A nanobody interface with a Rhodopirellula cupin, examined edit by edit

The starting design is a 120-residue nanobody that sits against a mostly looped surface of a Cupin 2 conserved barrel domain-containing protein from Rhodopirellula, using all three CDRs and part of its framework. All structures and binding outcomes described here are computational estimates, and none has been measured. Residues are numbered sequentially along each chain, without an antibody numbering scheme.

Target sequence: MVAKPEIVDLTRIKPVECPCGQARRAFAESPEFPGTLHLTQISLDAKPHHHRDHTEVYVILTCDADAAIELNGELHPVRPLMSILIPPGVQHRAVGKMEVLIVCTPEFDPADEHFGDPAVSSA

Starting nanobody sequence: QVQLVESGGGLVQAGGSLRLSCAASGSIYRVYIMGWYRQAPGKQREVVATSKRAGGIYYADSVKGRFTISRDNDKNTVDLQMNNLKPEDTADYYCRAFIRLLSGSLGWYWGQGTQVTVSS

The two are predicted to dock like this:
């Protein structure tokens, strides 16, 4: 089986508004990539959330000196090139301004954003 | 275990239409990608169209405007409406899906294929 390679320049993708700022999304229509790639500029604090269905990997590209990632209520300071793997069920949010490369697998689905406690861990 | 079963293939004159259907069954938690691939004699298998659960759709350039993919997430089915068929569309057509099983296992599955022949 042969699929063609795809090359994108994320900086040339039109951004979309998201609760935390802006996102540029690639490969959502790629036939054999079971995920999505996001370049996300975070400029607004968001509520903690979790996903039931997918894993996210954050790679910090740029960030303010006081930027952090909140994971299950704990703040973790970040710096460029720190990487964070966020499995399903982990509450998370970005705190402060940063630019993040995010890989979601399986693909991003806005309907899979959930707020509040993940009851799945008690079962 | 998962089974993909295609239907709807056959012989059709150039300019005609066919509708292919594929159903996924078994111990399925969720189907993320469903799509159609084809292989003509002597050629490599190629992607024709895919549909991701979150809405992403892909078509090969050779079929854009003539083929339409659609899916039903409740039934775990995907259809391919093929209009204005050409002799070059003659191939075995295969359903393929990316599926998480109830066991937690995640992977790709193929159907057995259905033959489409377009006569001139």
């Amino acid at each position: 089986m042969v699929a063609k390679p795809e090359i994108v320049d994320l900086t040339r993708i039109k951004p979309v508004e998201c609760p935390c700022g802006q996102a540029r999304r690639a490969f959502a229509e790629s036939p054999e990539f079971p995920g999505t790639l996001h370049l996300t500029q975070i400029s607004l604090d968001a509520k903690p959330h979790h996903h039931r269905d997918h894993t996210e990997v954050y790679v910090i590209l740029t960030c303010d000196a006081d930027a952090a990632i909140e994971l299950n209520g704990e703040l973790h300071p970040v710096r460029p090139l720190m990487s964070i793997l966020i499995p399903p069920g982990v509450q998370h949010r970005a705190v402060g301004k940063m630019e993040v490369l995010i890989v979601c697998t399986p693909e991003f689905d806005p309907a899979d954003e959930h707020f509040g406690d993940p009851a799945v861990s008690s079962a | 275990q998962v089974q993909l079963v295609e239907s709807g293939g056959g012989l059709v004159q150039a300019g005609g239409s066919l509708r292919l259907s594929c159903a996924a069954s078994g111990s399925i938690y969720r189907v993320y990608i469903m799509g159609w691939y084809r292989q003509a004699p002597g050629k490599q298998r190629e992607v024709v169209a895919t549909s991701k659960r979150a809405g992403g759709i892909y078509y090969a350039d050779s079929v854009k405007g003539r083929f339409t993919i659609s899916r039903d997430n409740d039934k775990n089915t995907v259809d391919l409406q093929m209009n204005n068929l050409k002799p070059e569309d003659t191939a075995d057509y295969y359903c393929r899906a990316f599926i998480r099983l109830l066991s937690g296992s995640l992977g790709w599955y193929w159907g057995q294929g259905t033959q489409v022949t377009v006569s001139s």

The binder's K52, in CDR2, hydrogen-bonds to the backbone of target F27, A28, S30 and F33. Further along that target loop, P31 meets binder V47, T50 and Y58, E32 pairs with binder R96 and Y37, and P34 lies against binder I33 and F98. In CDR1, R30 forms a salt bridge with target D53 and Y32 rests on target P106. The backbone of binder R53 and A54 bonds to target E107, while the framework covers target M1. Each variant edits the current lead, initially this design, and is compared with it.

In silico, T50W+R96L should lower affinity greatly. The variant has no reliable docked structure, so any explanation rests on the old contacts. Tryptophan may be too bulky for the place T50 occupies in CDR2 beside target P31, and leucine in CDR3 cannot reproduce the salt bridge from R96 to target E32.

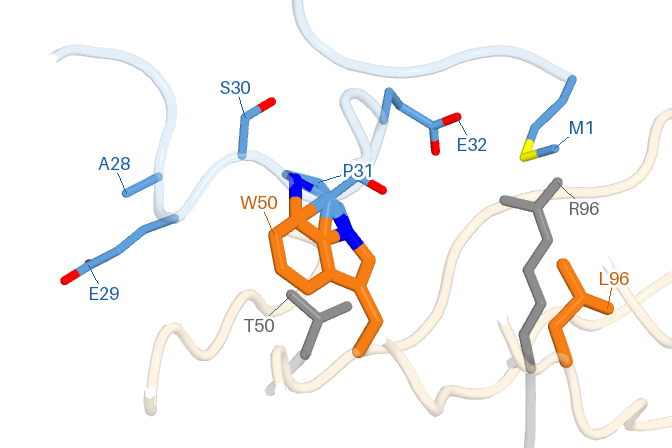
T50W+R96L near target M1, P31 and E32, with old side chains gray, new ones orange and target residues blue. Throughout, dashed lines are the polar contacts of just the one model drawn; the text goes by what most predictions agree on, which may be fewer bonds.

For K52R+F98Y, the computed call is better, and both edits enter the current lead. R52 keeps the lysine's backbone hydrogen bonds, adds one to target G35 and forms a salt bridge with target E107. Its broad guanidinium group seems well suited to serving backbone carbonyls and a carboxylate at once. Y98, in CDR3, meets target P34 as phenylalanine did. The new contacts point to arginine, although the edits are not tested separately.

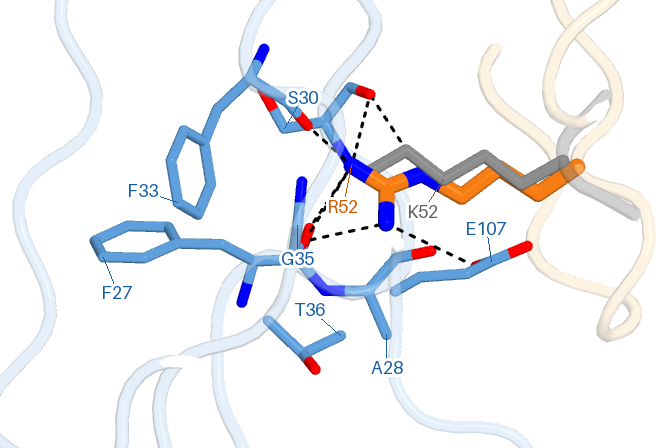
K52R among target F27, A28, S30, F33, G35 and E107.

The R52K+Y98N variant is classified by the model as strongly affinity-reducing. Lysine retains the backbone bonds, even that to target G35, but gives up the salt bridge with target E107. N98 still reaches target P34, though a small amide offers proline less surface than an aromatic ring. Both changes plausibly contribute.

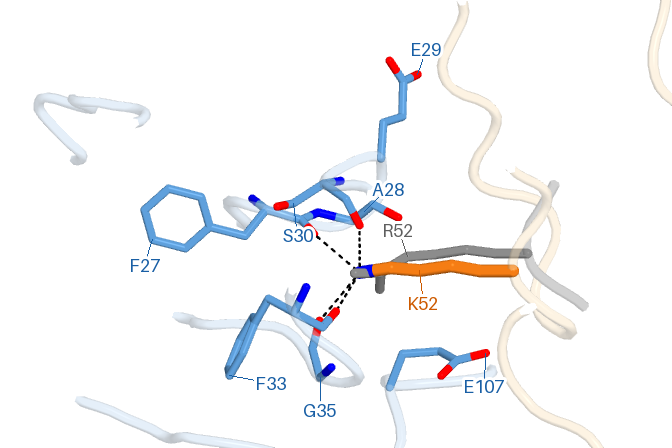
R52K with target F27, A28, S30, F33, G35 and E107.

With Y58M+R96P, modelled binding drops sharply. In CDR2, M58 leaves target P31, which the tyrosine covered, and only grazes target E29. P96 has no lasting contact with the target, so the salt bridge to E32 disappears. Proline may also disturb the strand leading into CDR3.

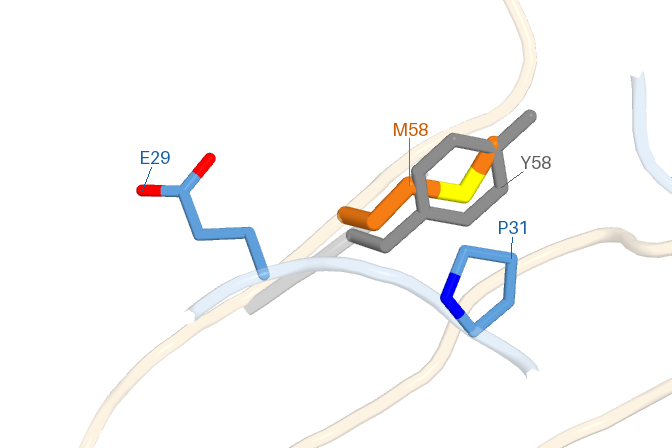
Y58M beside target E29 and P31.

The affinity of Y32F+R52P is estimated to be far below that of the current lead. No dependable binding mode emerges. Phenylalanine removes only a hydroxyl from the CDR1 ring that lay on target P106, whereas proline removes every hydrogen-bond donor at position 52. The latter is the likelier cause, given how much of the target loop R52 held.

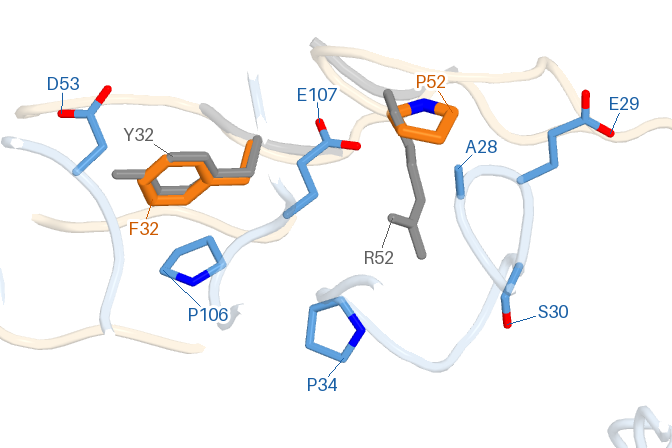
R52P+Y32F laid onto the earlier design's pose, near target A28, S30, P34, D53, P106 and E107.

R30P+Y58N should, in silico, weaken binding severely. The model cannot place this variant with confidence. The edits remove the charge that paired with target D53 and the ring that covered target P31, so support is probably lost in separate parts of the interface at once.

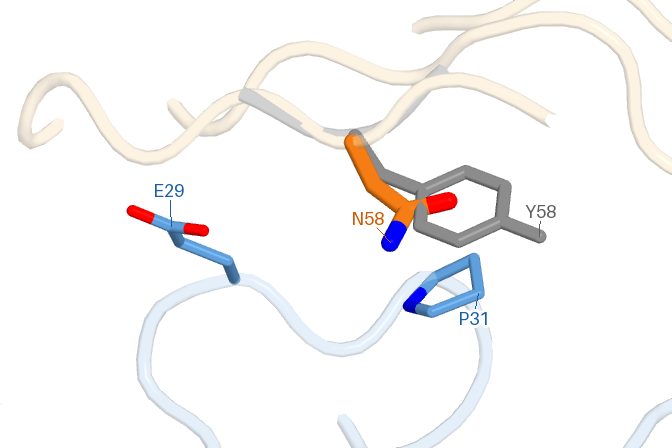
Y58N near target E29 and P31.

The prediction for Y32W+T50A is an improvement, and the pair is carried forward. W32 keeps the contact with target P106 and extends to target D53, as the larger indole ring would allow. A50 still touches target P31, suggesting that a methyl group is enough there. How the gain divides between them is unresolved.

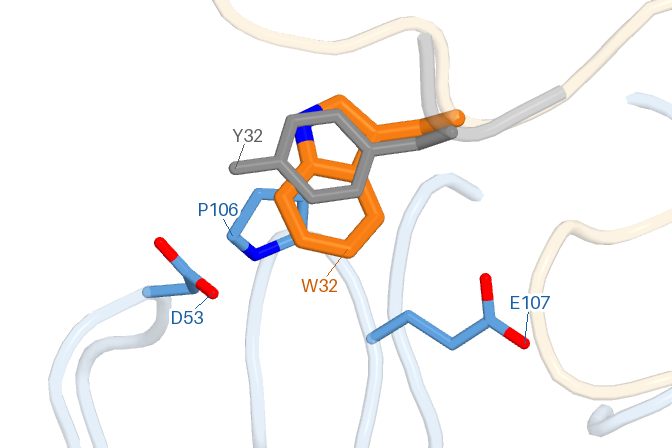
Y32W with target D53, P106 and E107.

Y29L+Y98F falls into the affinity-reducing class in the calculation. In the current lead, Y29 of CDR1 hydrogen-bonds to target D53; leucine has no polar group to do so and makes no persistent contact. F98 stays on target P34 and also reaches target P106. The lost hydrogen bond is thus the more visible explanation, though the hydroxyl of Y98 may matter too.

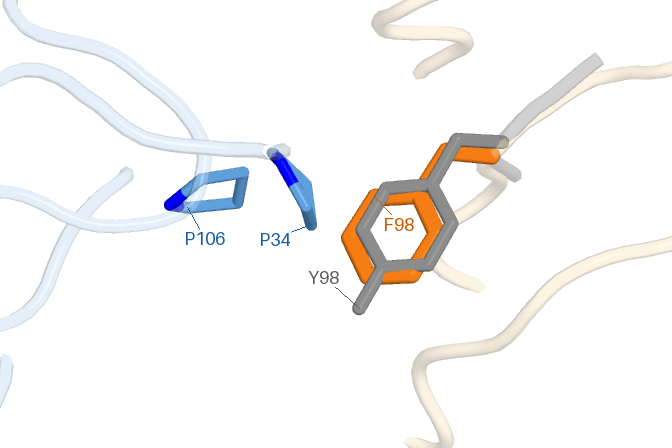
Y98F beside target P34 and P106.

When W32F+G56P is tried, predicted binding falls steeply. F32 contacts target D53, P106 and E107, P56 in CDR2 presses against target A28 and E29, which glycine only brushed, and binder W108 gains target P34. However, binder R53 and A54 lose their backbone hydrogen bonds to target E107. Proline may reshape CDR2, in which case the added contacts are poor compensation for those bonds.

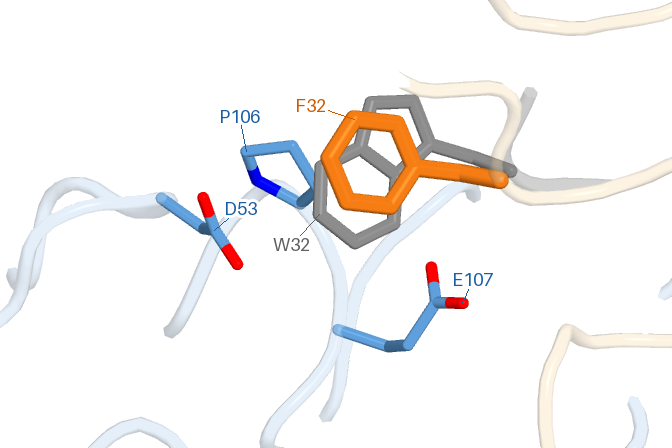
W32F with target D53, P106 and E107.

The estimated affinity of A50V+Y98R is much lower than the current lead's. V50 and R98 still meet target P31 and P34 respectively, but binder V47 loses P31 and R52 loses its bond to the backbone of target F27. A branched side chain at 50 may nudge the target loop away, consistent with the earlier tryptophan and threonine results. Arginine also puts a charge where a ring covered proline.

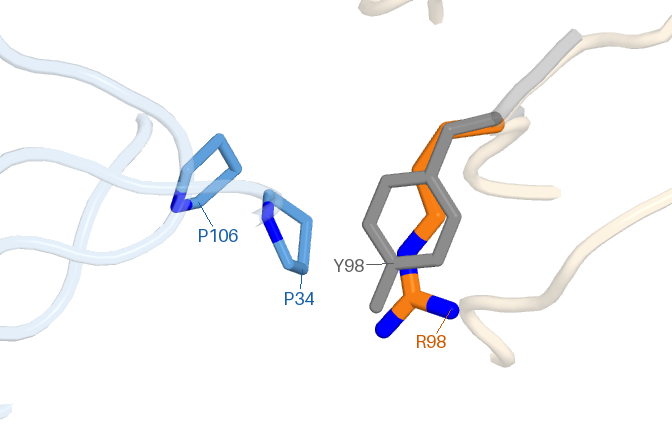
Y98R near target P34 and P106.

In the model, I57Y+R100W should cost a great deal of affinity. Its placement on the target is uncertain. I57 in CDR2 only skimmed target E29, and R100 in CDR3 only skimmed target P106, so these contacts do not explain a loss of this size.

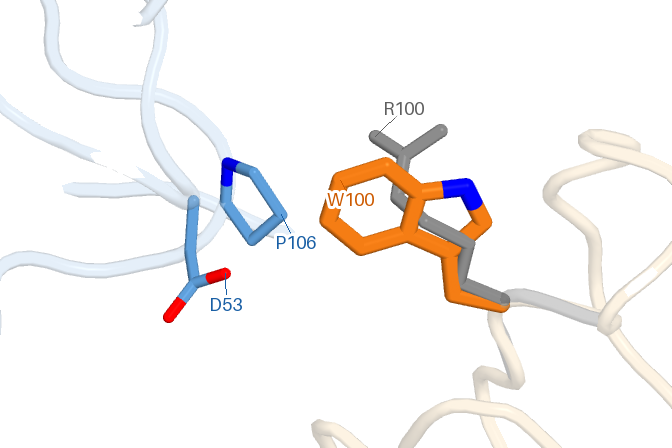
R100W near target D53 and P106.

For R52T+R96H, the computed verdict is far worse. No convincing complex is obtained. Threonine is probably too short to span the target backbone and E107 as R52 did, while histidine, shorter than arginine and mostly uncharged, is a weak partner for target E32.

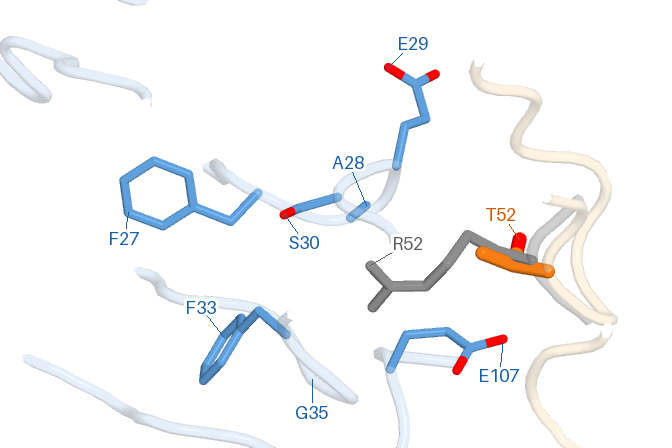
R52T with target F27, A28, S30, F33, G35 and E107.

The model classes Y98L+L106K, both in CDR3, as markedly affinity-reducing. L98 remains against target P34, but binder I33 loses that proline, and R96 gains target M1. K106 only grazes target T105 and P106, much as leucine grazed P106. A flat ring at 98 may help seat P34 against I33, although an effect of the added charge cannot be excluded.

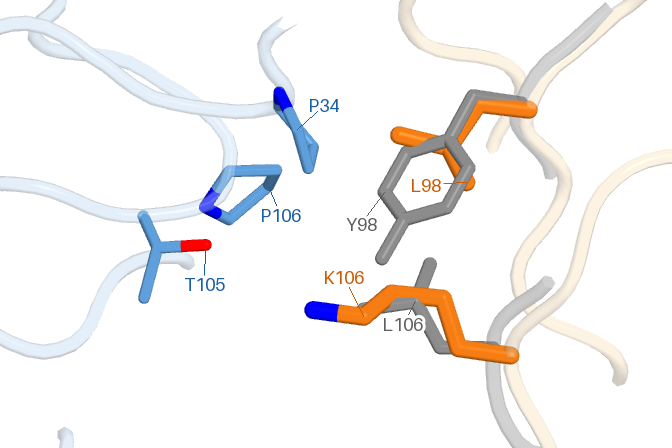
Y98L+L106K with target P34, T105 and P106.

On trying R30S+R52K, computed binding declines heavily. The variant finds no well-defined position. Serine cannot form the salt bridge with target D53, and lysine at 52 has so far formed none with target E107. Since earlier designs with K52 did dock, the loss of R30 probably adds to the damage.

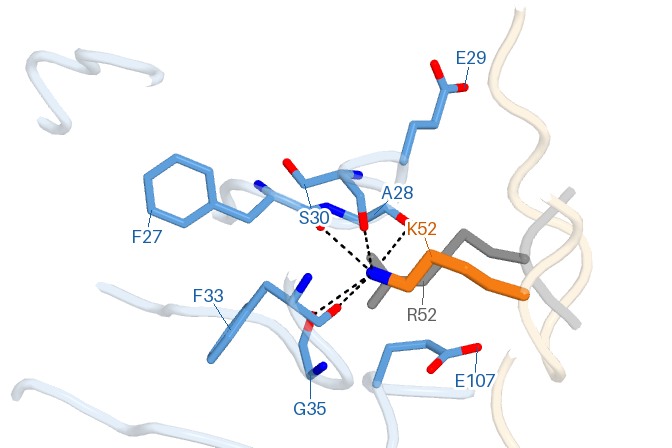
R52K near target F27, A28, S30, F33, G35 and E107.

L101T+S105E has an estimated affinity above that of the current lead, and it becomes the new lead. Neither CDR3 position makes a sustained contact with the target before or after, so direct contacts do not account for the gain. More polar side chains might favor a useful loop conformation, but that is conjecture.

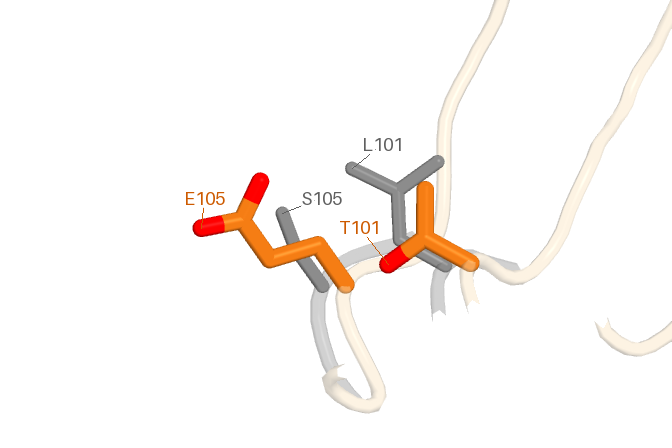
L101T+S105E, with no target residue close enough to be drawn.

In silico, W32N+G56F should reduce affinity substantially. N32 keeps target P106 but no longer reaches target D53. F56 lies against target A28 and E29, and binder W108 gains target P34, while R52 loses its contact with E29. As with proline, a side chain at 56 may crowd CDR2, but both replacements of G56 also remove W32, so the effects cannot be separated.

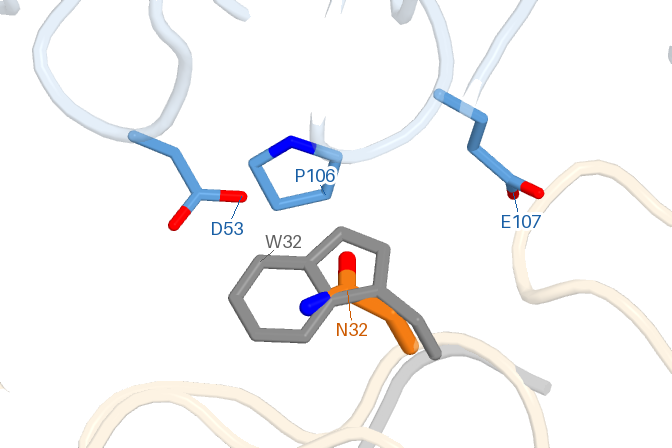
W32N with target D53, P106 and E107.

The best design overall carries Y32W, T50A, K52R, F98Y, L101T and S105E. It is predicted to bind far better than the starting design, with moderate confidence in the modelled interface.

Final nanobody sequence: QVQLVESGGGLVQAGGSLRLSCAASGSIYRVWIMGWYRQAPGKQREVVAASRRAGGIYYADSVKGRFTISRDNDKNTVDLQMNNLKPEDTADYYCRAYIRTLSGELGWYWGQGTQVTVSS

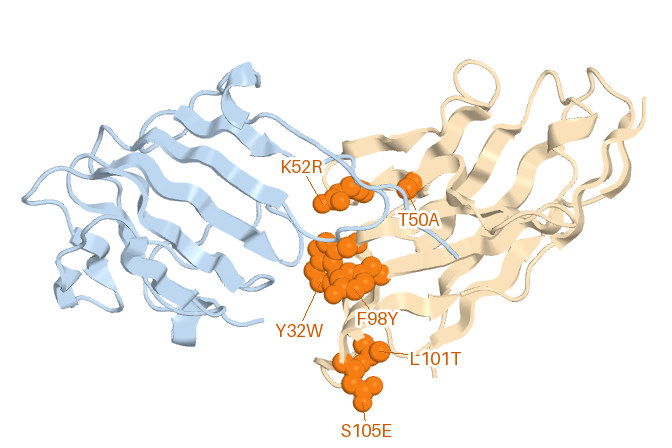
The whole final complex, with the target pale blue, the binder pale orange and side chains that differ from the start as orange spheres.

The predictions favor a binder that answers this target's acidic residues with arginines and covers its prolines with rings. Binder R52 appears central, bonding to the target backbone between F27 and G35 while pairing with E107. R96 pairs with target E32, and R30, supported by a hydrogen bond from Y29, pairs with target D53. Among the prolines, target P106 is best served by tryptophan at binder position 32, P34 by tyrosine at 98 alongside I33, and P31 by Y58 with a small alanine at 50. The framework's Y37, R45 and W110 cover target M1, and polar residues at 101 and 105 are favored for reasons the contacts leave open.

The predictions disfavor replacing those arginines, adding bulk at 50, or putting non-aromatic residues at 32, 58 or 98. They also favor keeping G56 and the CDR2 backbone bonds to target E107, since extra contacts alone do not ensure better modelled binding. Because every variant changes a pair of residues, each of these single-position preferences remains an inference.